# Mutating a helical minibinder against an anti-sigma factor antagonist

A serine sat at the tip of a helix, flanked by an aspartate and a methionine. It marked the binding site on the target, a bacterial anti-sigma factor antagonist, and a 64-residue minibinder lay across it.

Target sequence: MDKNINGSKGPANQLGSFSIETSEDTVMRYKPVDSTNISEVRGEAEKTDIVVLKISGTIDLLTASEFQQYAMDYITKGFKYLLLDFTKLDFIDSMGLSTVLMLYQKLLESGGRMLIINPKPSIMVVLKITKVNQKILVFGTIDEAKAHIADDGQKR

Starting binder: MLSFEDFGEFLRLAKEYFRETGDYEEANEYIAAAVRYFFFGGDEEDERLLEELKERIRRFRRRR

Co-folded model of the target and the binder:
């Protein structure tokens, strides 16, 4: 039954487990048009690349480096939006949170954003206690996050 | 305001501390202190923990 043994054992016996399912998508964002009156605005909508990382298991001291590598691969490919789908995330420790914050900062520096999707109540409590939810927006669904991304480009 | 490069360095130091000691809970306490210090203002205790981490790593590196 419980092959998942977290927490109370020494680190050598506490291998974190996790898996990531990825999906790539695009969202149409309209660039702000300067005030010049262009008699016809040709398809100036810009597709922006989104990657959703659906994480199962744990992000902790043992798994955070692998998670970081997956996310950094997409950041270096130029994906501006990294959506962390926490639907199946069971546990996150301080290294996991610090890794999320580090990636968040990297995305901000490249003009992108990190969004968190559908954390379980226990994870949401952790995000609130550590105040991570004050830095990173949390949405209940991917569609809500996509709507935010589309609107964010227009509000500029 | 502190450099974000310094934050990454503290994470590397905490990982090194874990490699040297196997002390998962203490490594996570150092990491939590770094998060509080760099992202949320921190306090004197967080700063003391980060200085303690630096000193412990310096001692590991000097052993021969």
């Amino acid at each position: 039954m419980d092959k998942n043994i977290n927490g109370s054992k020494g680190p050598a016996n506490q291998l974190g487990s996790f898996s990531i399912e990825t999906s790539e998508d695009t969202v149409m964002r309209y660039k702000p048009v300067d005030s010049t009156n262009i008699s016809e605005v040709r398809g100036e909508a810009e597709k922006t690349d989104i990657v959703v990382l659906k994480i199962s298991g744990t992000i902790d001291l043992l798994t955070a480096s692998e998670f970081q590598q997956y996310a950094m691969d997409y950041i270096t490919k130029g994906f501006k939006y990294l959506l962390l789908d926490f639907t199946k995330l069971d546990f996150i420790d301080s290294m996991g949170l610090s890794t999320v914050l580090m990636l968040y900062q990297k995305l901000l520096e490249s003009g992108g954003r990190m969004l968190i999707i559908n954390p379980k109540p226990s994870i949401m409590v952790v995000l609130k206690i550590t105040k991570v939810n004050q830095k990173i927006l949390v949405f209940g669904t991917i569609d809500e996050a996509k709507a935010h991304i589309a609107d964010d480009g227009q509000k500029r | 305001m502190l450099s974000f490069e310094d934050f990454g360095e503290f994470l590397r130091l905490a990982k090194e501390y874990f490699r040297e000691t196997g002390d998962y809970e203490e490594a996570n306490e150092y990491i939590a202190a770094a998060v509080r210090y760099f992202f949320f203002g921190g306090d004197e205790e967080d700063e003391r923990l980060l200085e303690e981490l630096k000193e412990r790593i310096r001692r590991f590196r000097r052993r021969r």

The binder's first helix faced the target's Leu61, Met95 and Met102, while its second ran from the target's Asp93 and Ser94 toward Leu101 and Lys135. Each candidate carried mutations to the template, the best binder so far. All structures and changes in binding here came from a computer model's assessment of predicted interfaces, with nothing measured.

## Phenylalanine 18 to serine, phenylalanine 39 to tyrosine

The binder's Phe18 rested on target Leu61, and its Phe39 on target Leu101. Replacing both was computed to be strongly unfavorable, leaving no reliable pose. Serine removed a ring and tyrosine added a hydroxyl near a greasy surface, so either could have been responsible.

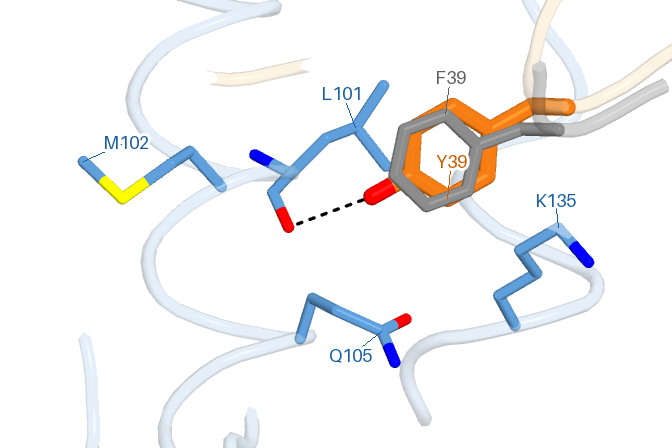
Phenylalanine 39 to tyrosine near target Leu101, Met102, Gln105 and Lys135, with the old side chain gray, the new one orange and target residues blue. In every panel, a dashed line is a polar contact in that particular model; the text goes by what most predictions agree on, which may be fewer bonds.

## Glycine 8 to leucine, phenylalanine 38 to tyrosine

Binder Gly8 grazed target Met102, while Phe38 had no consistent partner. The pair was computed to be favorable and became the template. Leu8 packed against Met102 and Tyr38 brushed target Gln105, although binder Asn28 lost a hydrogen bond to target Ser94. Leucine plausibly filled space and steadied its helix, but neither mutation was tested alone.

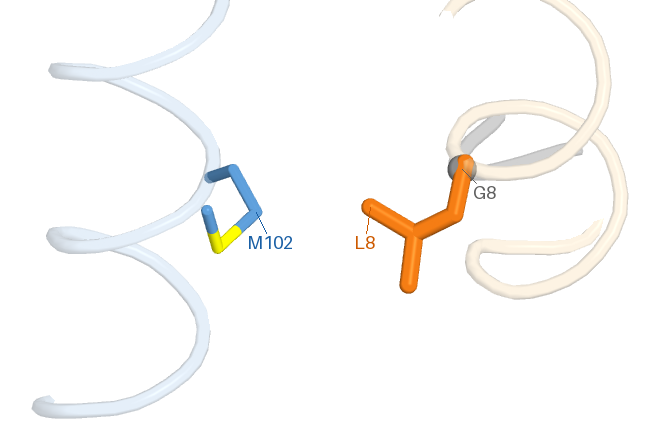
Glycine 8 to leucine beside target Met102.

## Lysine 15 to histidine

The binder's Lys15 lay against target Met95 and hydrogen-bonded to target Ser65. Histidine there was computed to be unfavorable. It touched Met95 and Leu61, and binder Asn28 regained its bond to Ser94, but the Ser65 bond disappeared. A short ring may have fitted less well than lysine's flexible chain.

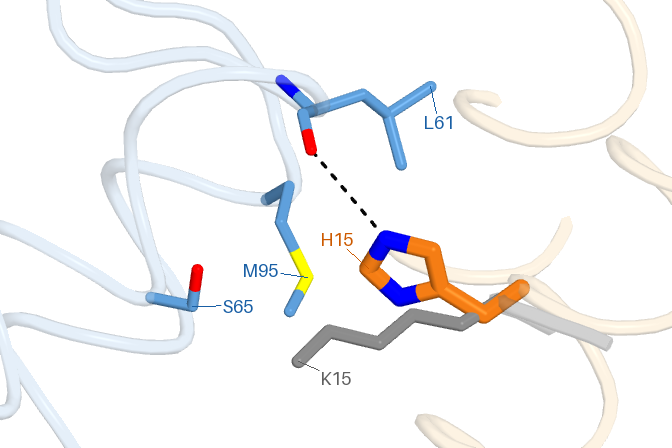
Lysine 15 to histidine among target Leu61, Ser65 and Met95.

## Phenylalanine 18 to glutamine

This candidate changed only the binder ring that covered target Leu61. The result was computed to be unfavorable, and the model could not place the binder with confidence. A polar amide was probably a poor substitute for a broad hydrophobic face against leucine.

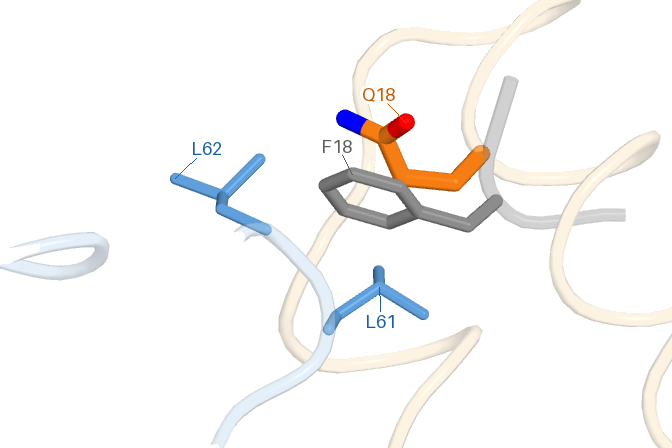
Phenylalanine 18 to glutamine near target Leu61 and Leu62.

## Isoleucine 31 to methionine

Ile31, on the binder's second helix, nestled against target Ser94 and Met95. Methionine was computed to be unfavorable. It kept the same partners, so the contacts did not explain the loss, though a floppier side chain may cost more to hold still.

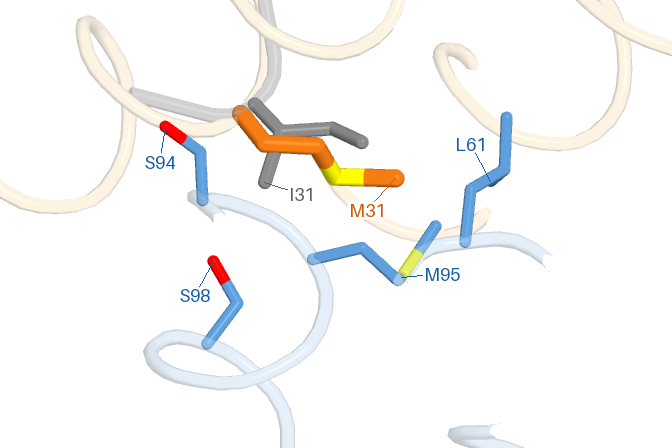
Isoleucine 31 to methionine with target Leu61, Ser94, Met95 and Ser98.

## Tyrosine 24 to phenylalanine

Binder Tyr24 touched the target's Lys9, Leu15, Leu61 and Asp93, hydrogen-bonding to the aspartate. Removing its hydroxyl was computed to be unfavorable. Phe24 still met both leucines but lost Lys9 and Asp93, even as binder Asn28 recovered its Ser94 bond. The hydroxyl likely tied the ring to the acidic edge of the site.

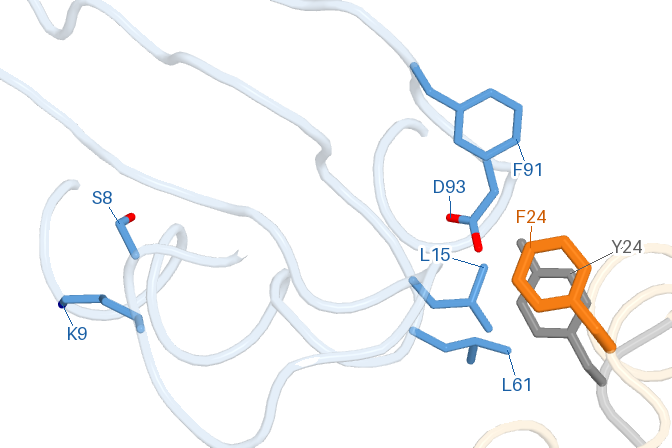
Tyrosine 24 to phenylalanine near target Lys9, Leu15, Leu61 and Asp93.

## Glycine 22 to aspartate, tyrosine 24 to aspartate

Gly22 sat in a binder loop with no lasting target contact, close to Tyr24 and its bond to target Asp93. Aspartate at both positions was computed to be very unfavorable. No dependable pose emerged. Losing the ring and facing Asp93 with another acid could explain that, as could straining the loop.

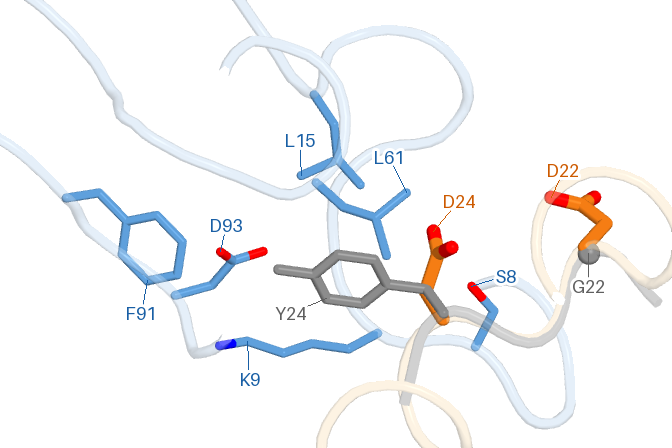
Tyrosine 24 to aspartate and glycine 22 to aspartate, laid onto the template's pose near target Leu15, Leu61 and Asp93.

## Phenylalanine 18 to valine

Here binder Phe18, the partner of target Leu61, gave way to a smaller hydrophobic residue. The mutation was computed to be sharply unfavorable, with the binder's placement uncertain. Taken with glutamine, valine suggested that this position needed reach as well as greasiness.

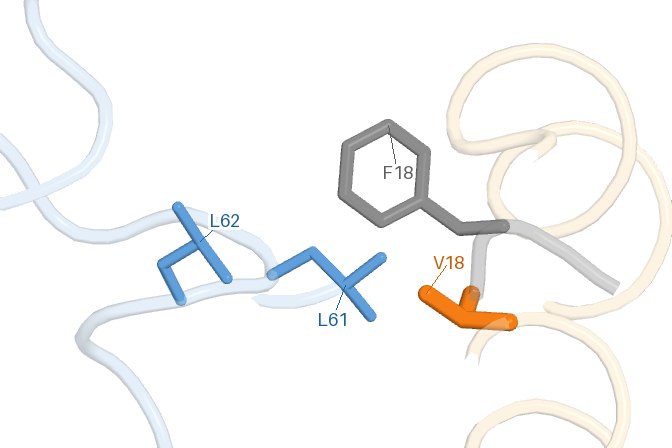
Phenylalanine 18 to valine beside target Leu61 and Leu62.

## Asparagine 28 to aspartate

The binder's Asn28 touched target Asp93 and Ser94 and hydrogen-bonded to both. Aspartate was computed to be strongly favorable, and this candidate became the template.

Asp28 gave up the Asp93 bond and sat near that like charge, but it bonded to both the backbone and the side chain of Ser94. Elsewhere, binder Leu11 gained target Met95, while binder Phe4 left target Gln105 and Lys106. Ser94 begins a helix, where exposed backbone NH groups welcome a negative charge, so capping that helix may have outweighed the repulsion.

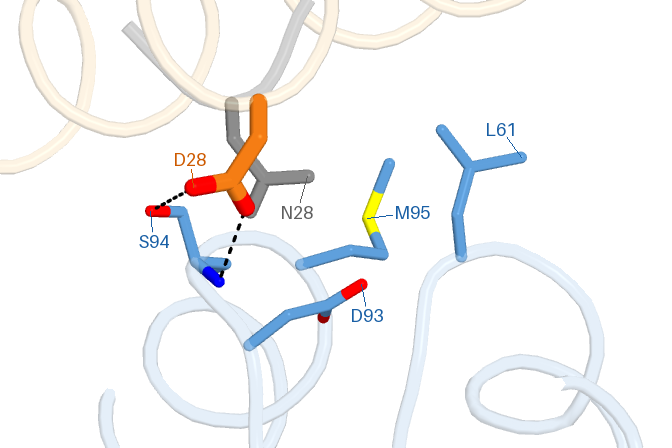
Asparagine 28 to aspartate near target Asp93, Ser94 and Met95.

## Lysine 15 to tyrosine

In the new template, binder Lys15 still leaned on target Met95. Tyrosine was computed to be highly unfavorable and gave no trustworthy pose. As with histidine, a rigid ring apparently did not suit a spot where a slender chain had fitted.

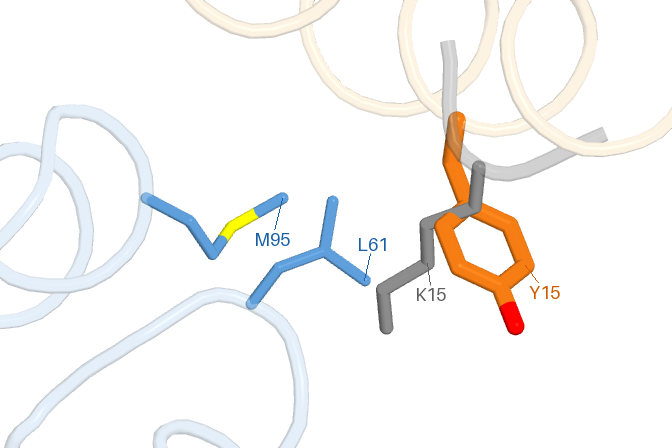
Lysine 15 to tyrosine near target Leu61 and Met95.

## Phenylalanine 39 to isoleucine

Binder Phe39 now spanned target Leu101 and Met102. The move to isoleucine was computed to be strongly unfavorable, and the predicted arrangement became unreliable. A short, branched side chain probably could not cover this hydrophobic patch as the flat ring had.

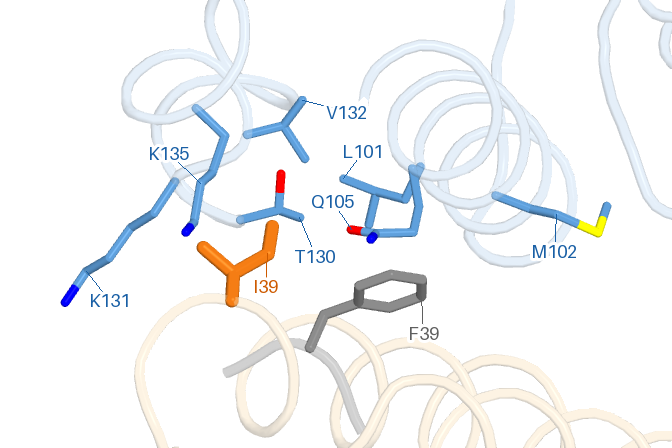
Phenylalanine 39 to isoleucine among target Leu101, Met102, Gln105 and Lys135.

## Alanine 32 to leucine

The binder's Ala32 only skimmed target Ser94. Enlarging it was computed to be very unfavorable. Leu32 packed on Ser94 and binder Val35 gained target Leu101, but binder Leu11 lost Met95 and Asp28 lost its packing on Ser94. The extra bulk may have nudged the binder out of its seat.

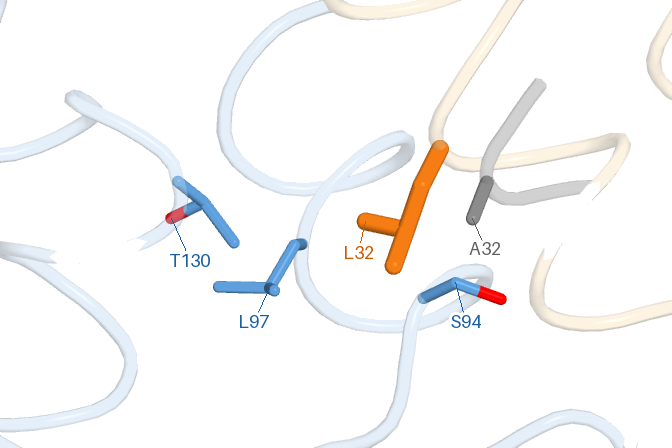
Alanine 32 to leucine near target Ser94, Leu97 and Thr130.

## Glutamate 25 to asparagine

Binder Glu25 had no regular contact with the target. Asparagine was computed to be about neutral, so the template stayed. Asn25 found no partner either, which likely explained the indifference, although binder Asp28 again lost its packing on target Ser94.

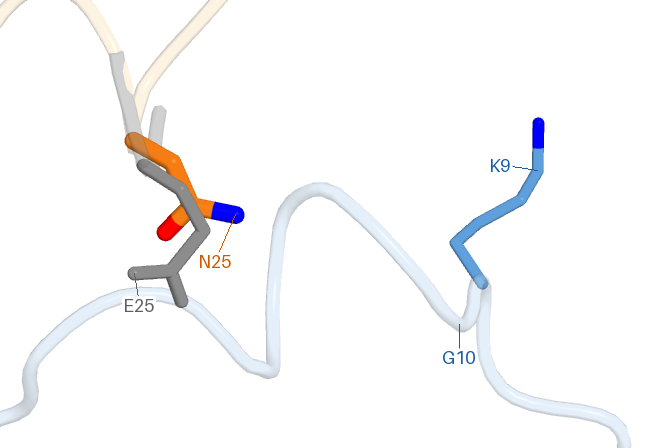
Glutamate 25 to asparagine near target Lys9 and Gly10.

## Phenylalanine 4 to glutamate

Phe4, near the binder's N-terminus, lay on target Met102. Glutamate was computed to be favorable and was carried into the template. Glu4 left Met102 and sat near the like-charged target Glu109, and binder Asp28 lost its packing on Ser94, so the contacts did not explain the gain. Possibly an acid suited the start of the binder's helix, while binder Phe7 and Leu8 kept Met102 covered.

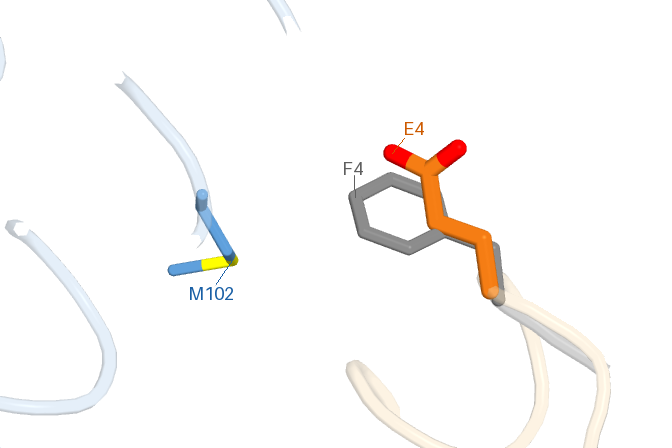
Phenylalanine 4 to glutamate beside target Met102.

## Alanine 32 to glutamine, phenylalanine 40 to tyrosine

Binder Ala32 lightly touched target Ser94, and Phe40 packed against target Leu101, Lys131 and Lys135. Together the mutations were computed to be strongly unfavorable.

Gln32 only brushed Ser94. Tyr40 kept both lysines and hydrogen-bonded to the target backbone at Thr130 and Lys131, but lost Leu101. Binder Glu4 gained Met102 and a salt bridge to target Lys106, and binder Leu11 gained target Ser98. Crowding at position 32 would agree with the leucine result, but Tyr40 could also have contributed.

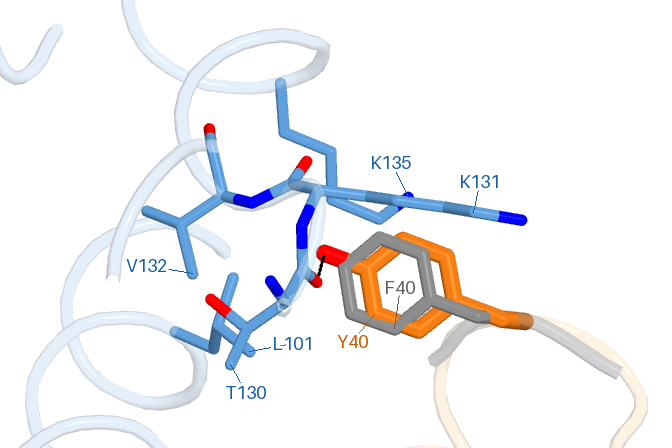
Phenylalanine 40 to tyrosine near target Leu101, Thr130, Lys131 and Lys135.

## Leucine 50 to isoleucine

Leu50 belonged to the binder's third helix and had no stable target contact. The swap was computed to make little difference and was not kept. Ile50 also stayed clear of the target, the likely reason. Binder Glu4 paired with target Lys106 and binder Phe39 reached target Gln105, without evident benefit.

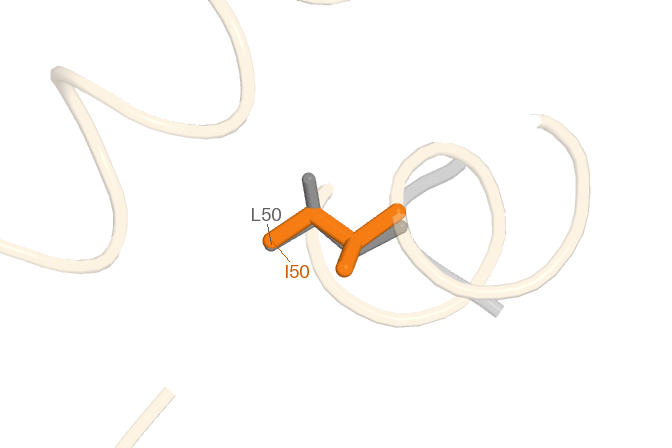
Leucine 50 to isoleucine in the binder.

## Phenylalanine 18 to proline, tyrosine 24 to tryptophan

The binder's Phe18 covered target Leu61, while its Tyr24 touched target Leu15 and bonded to Asp93. This combination was computed to be severely unfavorable, with no credible pose. Proline removed a ring and tends to break helices, while tryptophan traded the hydroxyl for bulk. Their effects could not be separated.

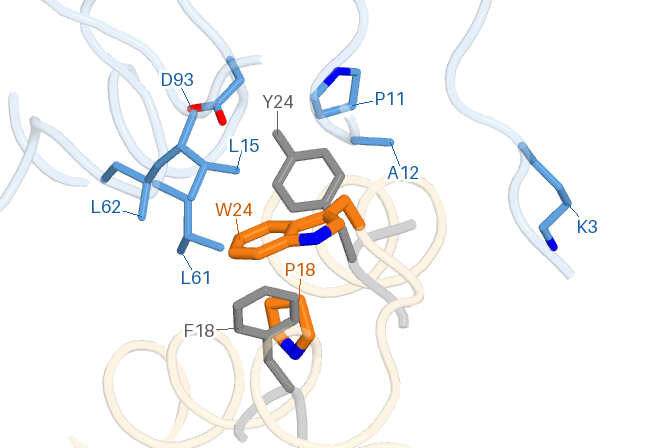
Tyrosine 24 to tryptophan and phenylalanine 18 to proline near target Leu15, Leu61 and Asp93.

## What this target wants from a binder

The best design combined phenylalanine 4 to glutamate, glycine 8 to leucine, asparagine 28 to aspartate and phenylalanine 38 to tyrosine. It was computed to be far more favorable than the start, with a confidently predicted interface in which Tyr38 hydrogen-bonded to target Gln105.

Final binder: MLSEEDFLEFLRLAKEYFRETGDYEEADEYIAAAVRYYFFGGDEEDERLLEELKERIRRFRRRR

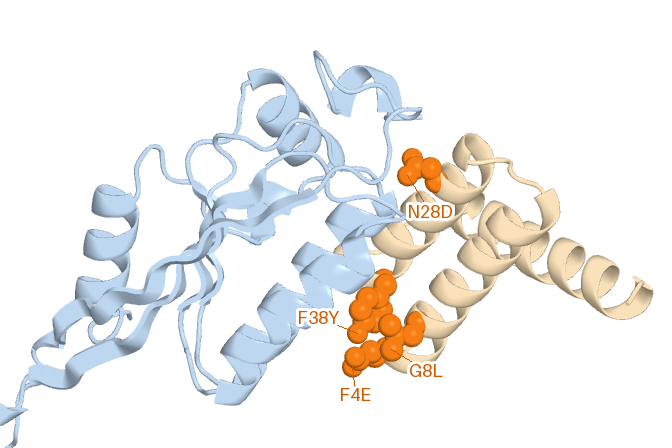
The final complex, with the target pale blue, the binder pale orange and side chains that differ from the start as orange spheres.

At the target's Asp93 and Ser94, the predictions favored precise polar partners: tyrosine at binder position 24 for the aspartate, and aspartate at 28 for the serine. Beside them, they preferred isoleucine at 31 and a small alanine at 32.

The rest of the modelled interface was largely hydrophobic. Binder Phe18 covered target Leu61, and binder Phe39 and Phe40 covered target Leu101. Binder Phe7, Leu8 and Leu11 gathered around target Met102, while the flexible binder Lys15 lay on target Met95. At the edge, position 4 did better with glutamate than with a ring.

The predictions argued against smaller or polar residues at binder position 18, rings at 15, bulk at 32, isoleucine at 39 and removing the hydroxyl at 24. Extra contacts alone did not make a candidate more favorable.